The target is a fungal cutinase, an enzyme that hydrolyses the plant polyester cutin. Its binding site consists mostly of loops, where aromatic and aliphatic side chains lie among several aspartates.

Target sequence: MRTSLITLGLAAAVSAAPVALESRTTCYSGVYVIGVRGTDESAGYGSVASVVSSLLAAIPGSAGVALDYPASYLDPLYPTSVTDGINTLISLVQNYADSCSGDIVLVGFSQGGNVITDALAGGVDKPTPLTASYVDRISAITVFGDPTFTHGQSFDAGTDTSSDGIFSRGGDSLALLNTYASKIKSYCDTGDVYCASGDNSSAHGQEVPTWGSDAVSFIVSKST

Starting minibinder, 63 residues: QEEESESDKRFLKLLRRALDEAIEENPNTSIRPEDFEGRTLKELKELLLKSPEYKKAVYKFKI

A model of the two together, with the target as the first chain:
Amino acid sequence: MRTSLITLGLAAAVSAAPVALESRTTCYSGVYVIGVRGTDESAGYGSVASVVSSLLAAIPGSAGVALDYPASYLDPLYPTSVTDGINTLISLVQNYADSCSGDIVLVGFSQGGNVITDALAGGVDKPTPLTASYVDRISAITVFGDPTFTHGQSFDAGTDTSSDGIFSRGGDSLALLNTYASKIKSYCDTGDVYCASGDNSSAHGQEVPTWGSDAVSFIVSKST
Amino acid sequence: QEEESESDKRFLKLLRRALDEAIEENPNTSIRPEDFEGRTLKELKELLLKSPEYKKAVYKFKI
Repeated sequence: MRTSLITLGLAAAVSAAPVALESRTTCYSGVYVIGVRGTDESAGYGSVASVVSSLLAAIPGSAGVALDYPASYLDPLYPTSVTDGINTLISLVQNYADSCSGDIVLVGFSQGGNVITDALAGGVDKPTPLTASYVDRISAITVFGDPTFTHGQSFDAGTDTSSDGIFSRGGDSLALLNTYASKIKSYCDTGDVYCASGDNSSAHGQEVPTWGSDAVSFIVSKST
Repeated sequence: QEEESESDKRFLKLLRRALDEAIEENPNTSIRPEDFEGRTLKELKELLLKSPEYKKAVYKFKI
């Protein structure tokens, strides 16, 4: 028997740039991770970059893409930026699901969490959300510091058990989001100004570092 | 004038709350209720982009 040493260089490369659409969609044997950055974060993954990087390392054959959307507060205005993000995310999910058989994973921070959860469940004057058949193609969803956080949901995580976000989700939208609860973890810590309507300005910057490894474990458990 | 959606009204309410809180926190501020009360979201955006103190006030609350 000839023993050949094949050097497997495992380069954990995180793609930070959005993938430009070409004449055909590339399909991955692992998960397709869509990262959605928060308000005023530079183009790329923003605060969720470490989660994306960890997922690509944990699930061989995976790839990441950063959602190309404004992520803005005043220019364009936040509601307009969120609507643009929703439309772009829905198109990206539908195009990948229509072309490929592998699972999709969504990871978002702050405004990016707002975009993701509105894309799943609608929102006040927001686009029609993904159909349940497209959501079936998403294996896991993790959001951090989502301004639409509503306490008391089975998919809620983090330390906030009693406060709602500044744009808290209710009504039919919250009911629809709960139909996907087994796929979701929404991390919100006590005092976060946005997801918990609090007054602790540092909490919002700590949720991804604090809960990122829990999110990776959750996503791996849903995607394997 | 542009008709405001319910989503725009919700965001406008947040911005107005941030400006009201800035006035409460600093009685010497140049921020005045008559500058932003009654404005549409589009009109308020124009004020915020021109006026560093107003812009800082809404960002302080948001961030």

All structures and binding effects described here are computed predictions, and none is measured. Each variant is built on the template, meaning the best design so far, which stays unchanged unless a variant beats it.

## Variant 1: S5T+L41A

Of the template and the S5T+L41A variant, the template is the better predicted binder. Binder Ser5, in a loop, rests against target Asp125, and Leu41 in helix 2 meets target Leu77. Neither replacement holds a contact, and binder Glu6 loses its backbone hydrogen bond to Asp125. New packing by binder Phe11 apparently cannot compensate.

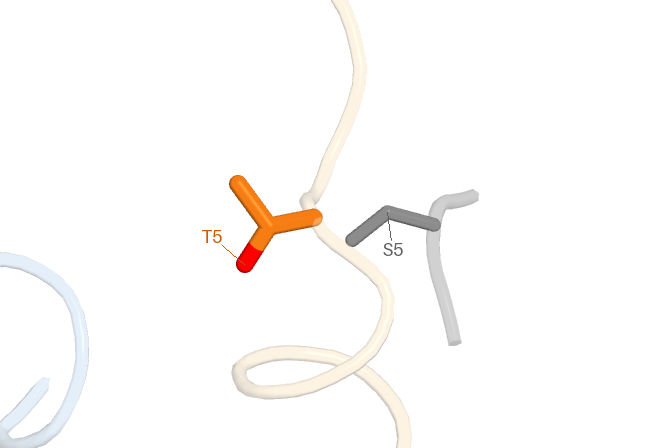
S5T, with the old side chain gray and the new one orange; target residues, blue in close-ups, are too distant to appear here. The close-ups each come from a single predicted structure, whose polar contacts are dashed; a bond that most other predictions lack is treated as absent in the text.

## Variant 2: L41V+I63A

With L41V+I63A in place, the modelled binder engages the target worse than the template does. Terminal Ala63 gains backbone hydrogen bonds to target Thr39 and Ser110 and touches Tyr78, Pro147 and Tyr194. However, binder Val41, like alanine before it, falls short of target Leu77, which may explain the loss.

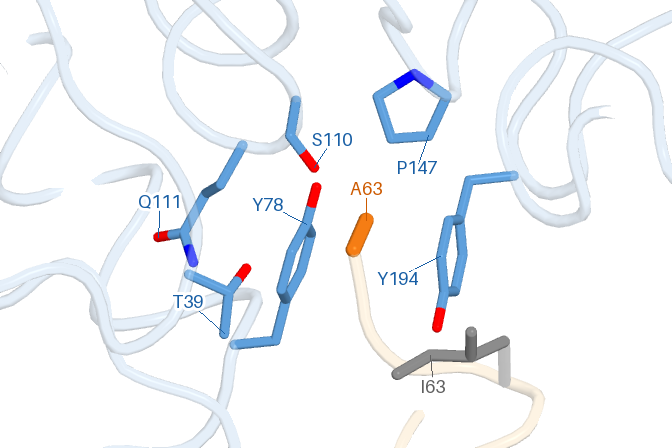
I63A among target Thr39, Tyr78, Ser110, Pro147 and Tyr194.

## Variant 3: K55T+Y59A+K62E

In predicted binding, K55T+Y59A+K62E is a large step backward. In the template, Lys55 and Tyr59 of helix 3 cover target Leu74, while Tyr59 and loop residue Lys62 lean on target Tyr73. The variant cannot be placed reliably, so lost hydrophobic cover is only a plausible cause.

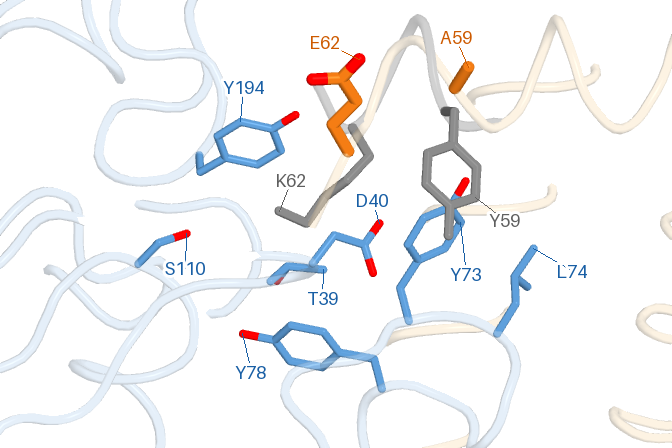
K62E and Y59A with target Asp40, Tyr73, Leu74 and Tyr194.

## Variant 4: D8L+R10W+K62W

The D8L+R10W+K62W variant is predicted to bind far worse. In binder helix 1, Leu8 gains target Leu77 and Pro79, but Trp10 gives up the arginine's contact with target Phe167. Binder Trp62 lies against target Tyr194 and His204, losing the Tyr73 contact and the backbone hydrogen bond to Tyr194. Hydrophobic bulk seems a poor substitute for those interactions.

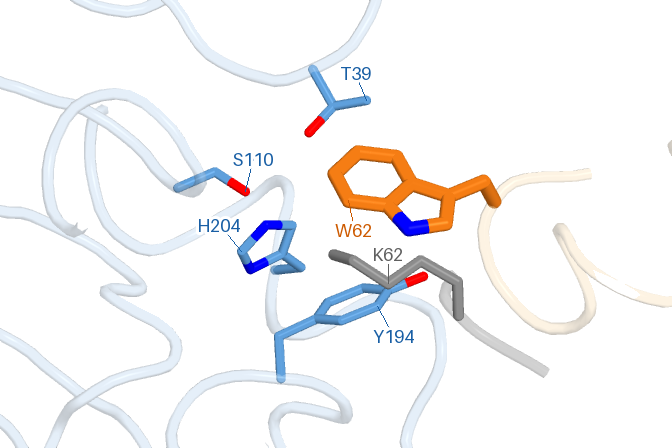
K62W beside target Tyr194 and His204.

## Variant 5: S7R+K62T

Against the template, S7R+K62T is expected to lose on binding. Ser7 in binder helix 1 touches target Val124 and makes a backbone hydrogen bond with Asp125; arginine instead reaches target Pro79, Thr83 and Lys126. Binder Thr62 keeps the lysine's contacts, which points tentatively to position 7.

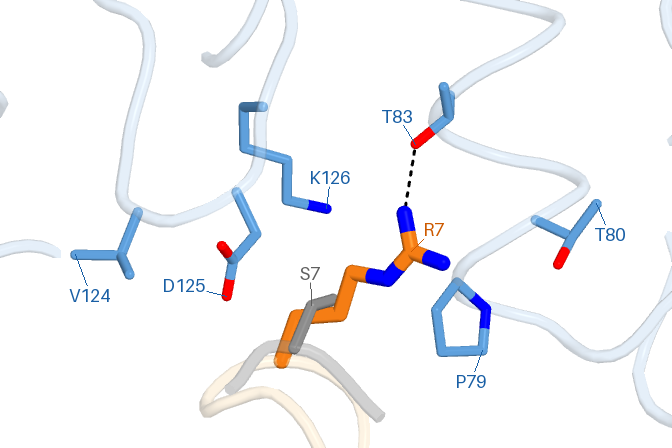
S7R with target Pro79, Thr83, Val124, Asp125 and Lys126.

## Variant 6: L19F+F61Y+I63P

The computed effect of L19F+F61Y+I63P is reduced target engagement. Binder position 19 stays off the interface, and position 61 only grazes it. Pro63 trades a backbone hydrogen bond to target Tyr194 for packing. Binder Lys62 gains a salt bridge to target Asp40, while binder Leu15 leaves target Tyr73. These mixed changes offer no clear explanation.

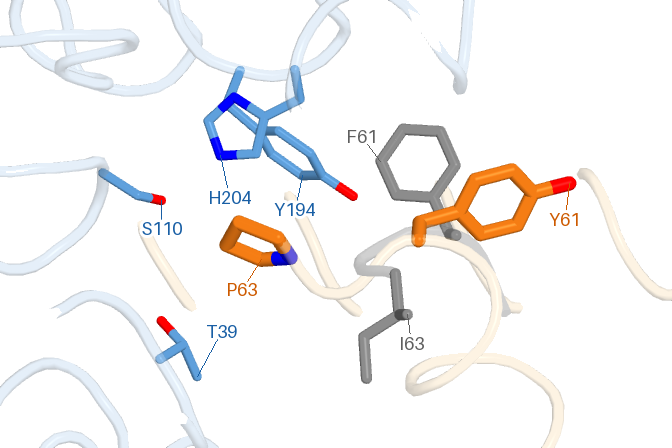
I63P and F61Y near target Thr39, Ser110, Tyr194 and His204.

## Variant 7: L41K+K45L

Between the template and L41K+K45L, the better predicted binder is the template, by far. Both original helix 2 residues contact target Leu77, and Lys45 forms a salt bridge with target Asp75. No dependable binding mode emerges, perhaps because the swap removes that ion pair and puts a charge beside a leucine.

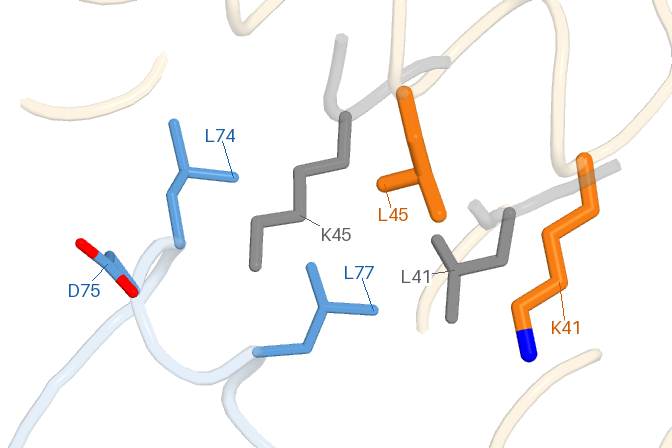
K45L and L41K with target Leu74, Asp75 and Leu77.

## Variant 8: F11D+L48V+K55Y

With F11D+L48V+K55Y in place, predicted engagement is far worse, and the binder's placement is uncertain. Template Phe11, in helix 1, nestles among target Tyr73, Tyr78 and Pro79, while binder Leu48 and Lys55 touch target Leu74. Burying aspartate among those rings would probably be costly, though its effect is not isolated.

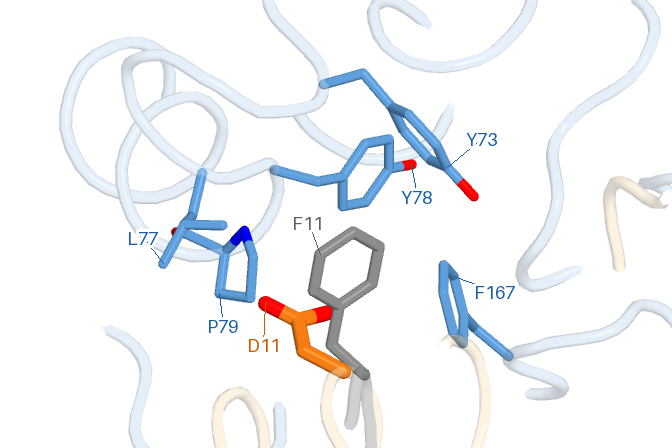
F11D, overlaid on the template's pose, among target Tyr73, Tyr78 and Pro79.

## Variant 9: F11Y+K55Y+I63L

For modelled binding, F11Y+K55Y+I63L is a step backward. Binder Tyr11 keeps its aromatic packing and hydrogen-bonds to the backbone of target Tyr73. Tyr55 still meets target Leu74, and Leu63 adds hydrophobic contacts. Yet binder Tyr59 loses both Tyr73 and Leu74, possibly displaced by the new ring one helical turn away.

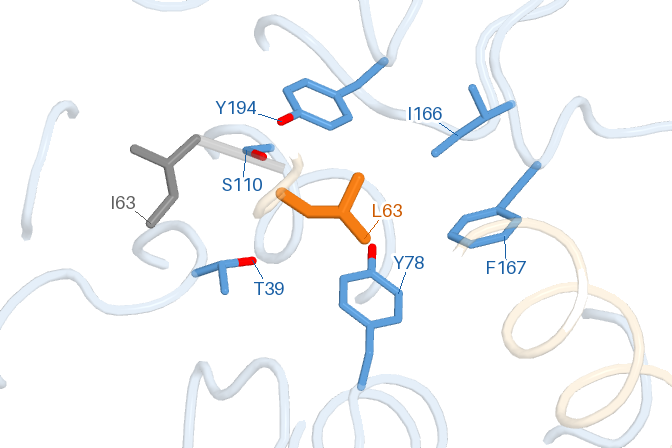
I63L among target Tyr78, Ile166, Phe167 and Tyr194.

## Variant 10: L14I+L49V

The L14I+L49V variant is predicted to bind better. Ile14 in binder helix 1 meets target Ile166 and Phe167 just as leucine does, and Val49 in helix 2 drops a marginal contact with target Leu74. Hydrogen bonds appear from binder Ser7 to target Lys126 and from binder Lys45 to the Leu74 backbone, suggesting a subtle resettling. Both mutations enter the template.

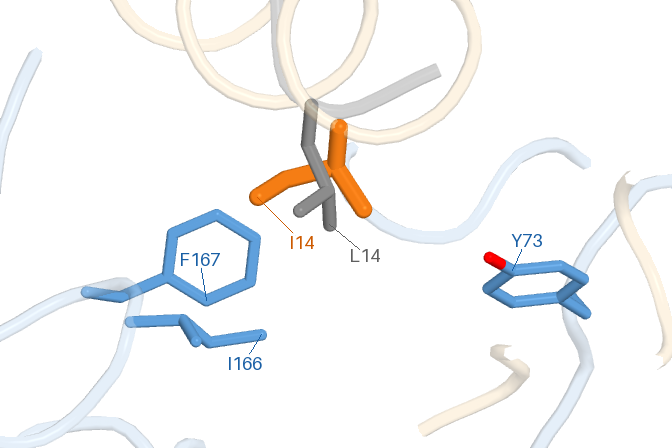
L14I with target Tyr73, Ile166 and Phe167.

## Variant 11: E6Q+F11V

Against the new template, E6Q+F11V loses heavily on predicted binding, yielding no trustworthy complex. Binder Glu6 makes a backbone hydrogen bond with target Asp125, which glutamine could in principle keep. The likelier problem is that valine cannot fill the phenylalanine's space among target Tyr73, Tyr78 and Pro79.

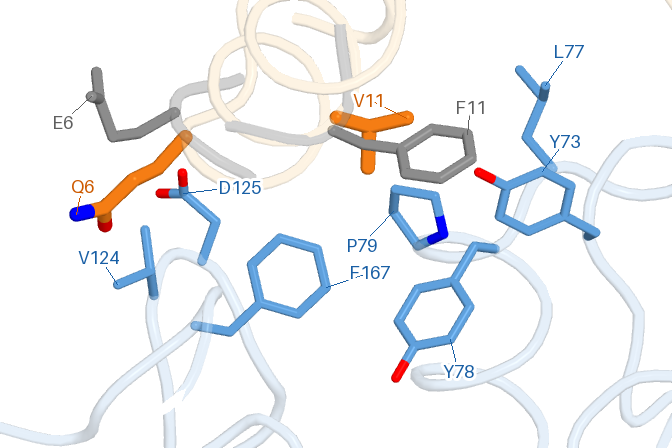
F11V and E6Q, overlaid on the template's pose, with target Tyr73, Tyr78, Pro79 and Asp125.

## Variant 12: S5R+E6W+I63H

The predicted effect of S5R+E6W+I63H is sharply reduced engagement. Template Ser5 and Glu6 hold target Asp125, and Ile63 now sits among target Tyr73, Tyr78, Ile166, Phe167 and Tyr194. Bulk at the first patch and polarity at the second may both hurt, but the modelled complex is too uncertain to tell.

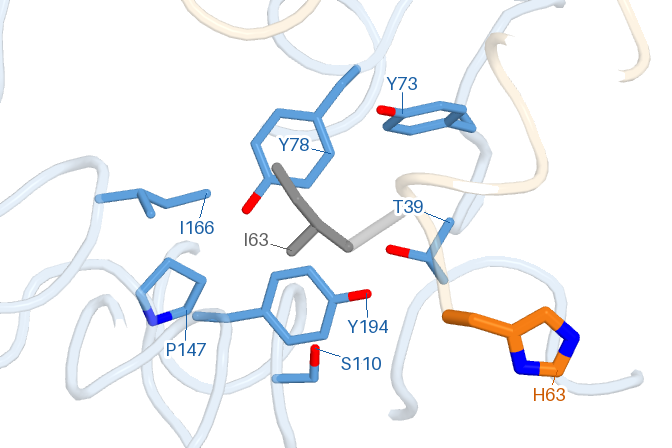
I63H, overlaid on the template's pose, among target Tyr73, Tyr78, Ile166 and Tyr194.

## Variant 13: S7P+D8E+I63P

Of the template and S7P+D8E+I63P, the better predicted binder is the variant. Binder Pro7 replaces the serine's hydrogen bonds with packing against target Lys126, and the longer Glu8 reaches target Pro79. Pro63 leaves target Ile166 and Phe167 but keeps the tyrosines, adding Pro147 and a backbone hydrogen bond to Thr39. Binder Val58 also gains a backbone bond to target Tyr73.

Proline may steady the start of helix 1. Since I63P also occurs in the weaker variant 6, any benefit from it may depend on context. All three mutations carry forward.

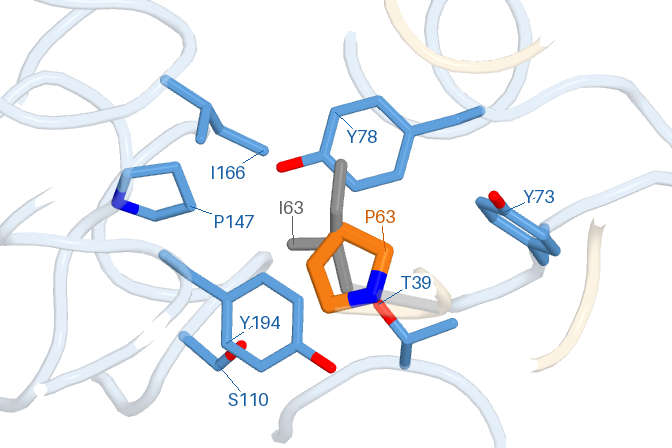
I63P among target Thr39, Tyr73, Tyr78, Pro147 and Tyr194.

## Variant 14: E6P+F11I+K62L

With E6P+F11I+K62L in place, computed engagement is far worse, with no reliable docking. Template Glu6 contacts target Val124 and Asp125, Phe11 fills the patch around target Tyr78, and Lys62 now pairs with target Asp40. Losing a backbone NH, an aromatic ring and a positive charge could disturb all three anchors.

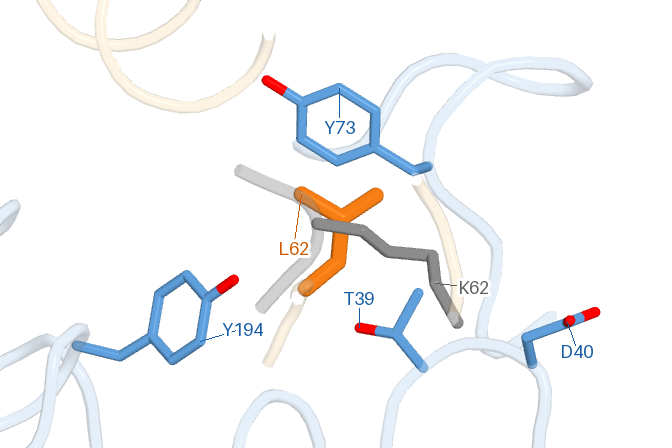
K62L with target Thr39, Asp40, Tyr73 and Tyr194.

## Variant 15: Y59W+K62M

In terms of predicted binding, Y59W+K62M is a major setback. Binder Trp59 retains target Tyr73 but loses Leu74. Neutral Met62 keeps the backbone bond to target Tyr194 but forfeits Thr39 and the Asp40 salt bridge. Binder Val58 and Pro63 also release target Tyr73, suggesting that the whole C-terminal grip loosens.

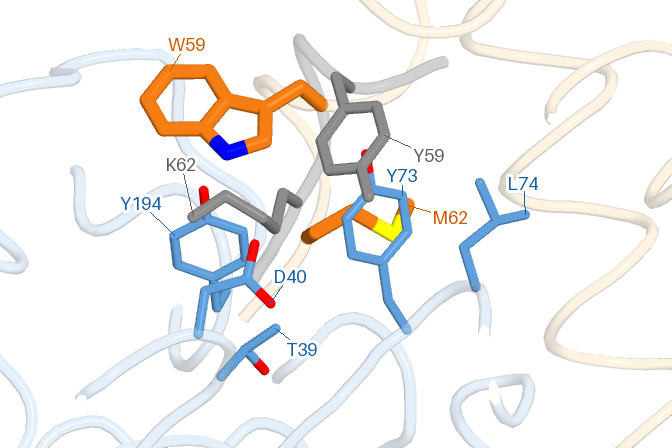
K62M and Y59W with target Asp40, Tyr73, Leu74 and Tyr194.

## Variant 16: E6D+I14L

The E6D+I14L variant is expected to bind much worse. The shorter binder Asp6 loses the glutamate's packing and hydrogen bond and brings its negative charge close to target Asp125. Binder Leu14 now only brushes target Ile166 and Phe167. Because leucine makes those contacts in the starting design, repulsion at position 6 is the stronger suspect.

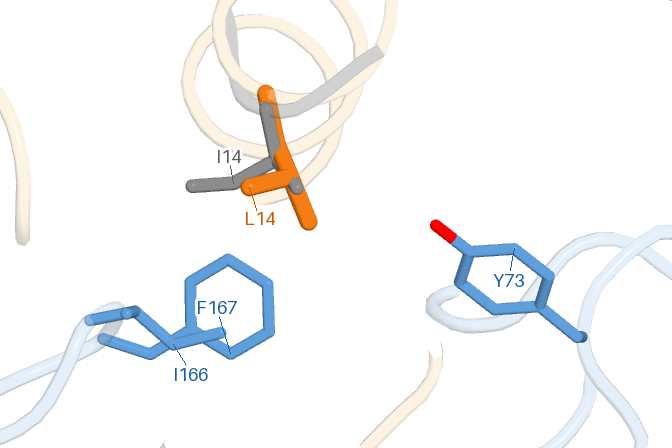
I14L beside target Tyr73, Ile166 and Phe167.

## Best design and what the target wants

The best predicted binder is variant 13, which carries S7P+D8E+L14I+L49V+I63P relative to the start and has a confidently modelled interface.

Final sequence: QEEESEPEKRFLKILRRALDEAIEENPNTSIRPEDFEGRTLKELKELLVKSPEYKKAVYKFKP

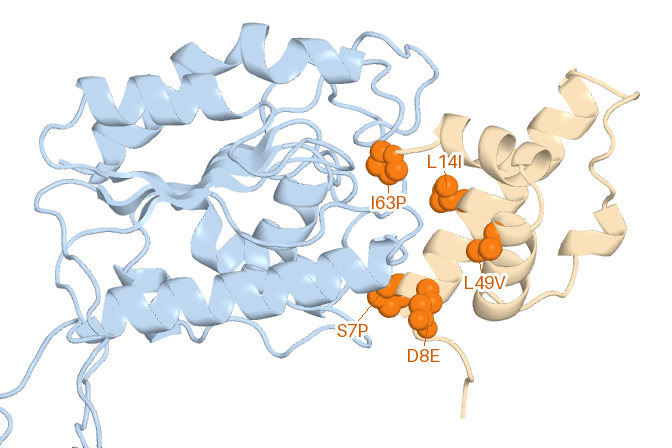
The final complex, with the target pale blue, the binder pale orange and the mutated side chains as orange spheres.

Every variant combines mutations, so preferences at single positions are inferences. The predictions favor a hydrophobic core with binder Phe11 against target Tyr73, Leu77, Tyr78 and Pro79, and binder Ile14 against target Ile166 and Phe167. Binder Leu41 supplies the length to reach target Leu77, while binder Leu48, Lys55 and Tyr59 surround target Leu74.

Around that core, they favor long basic side chains on the binder: Arg10 at target Phe167 and Ser168, Lys45 at the target Leu74 backbone, and Lys62 at target Asp40. Binder Ser5, Glu6 and Pro7 suit the target loop from Val124 to Lys126, Glu8 reaches target Pro79, and a compact, nonpolar Pro63 fits among the target's tyrosines.

The predictions disfavor designs that remove the ring at binder position 11, shorten or charge Leu41, resize Tyr59, neutralize or reverse the charge of Lys62, or press an aspartate against target Asp125. Extra contacts often fail to improve modelled binding when an existing anchor is lost in exchange.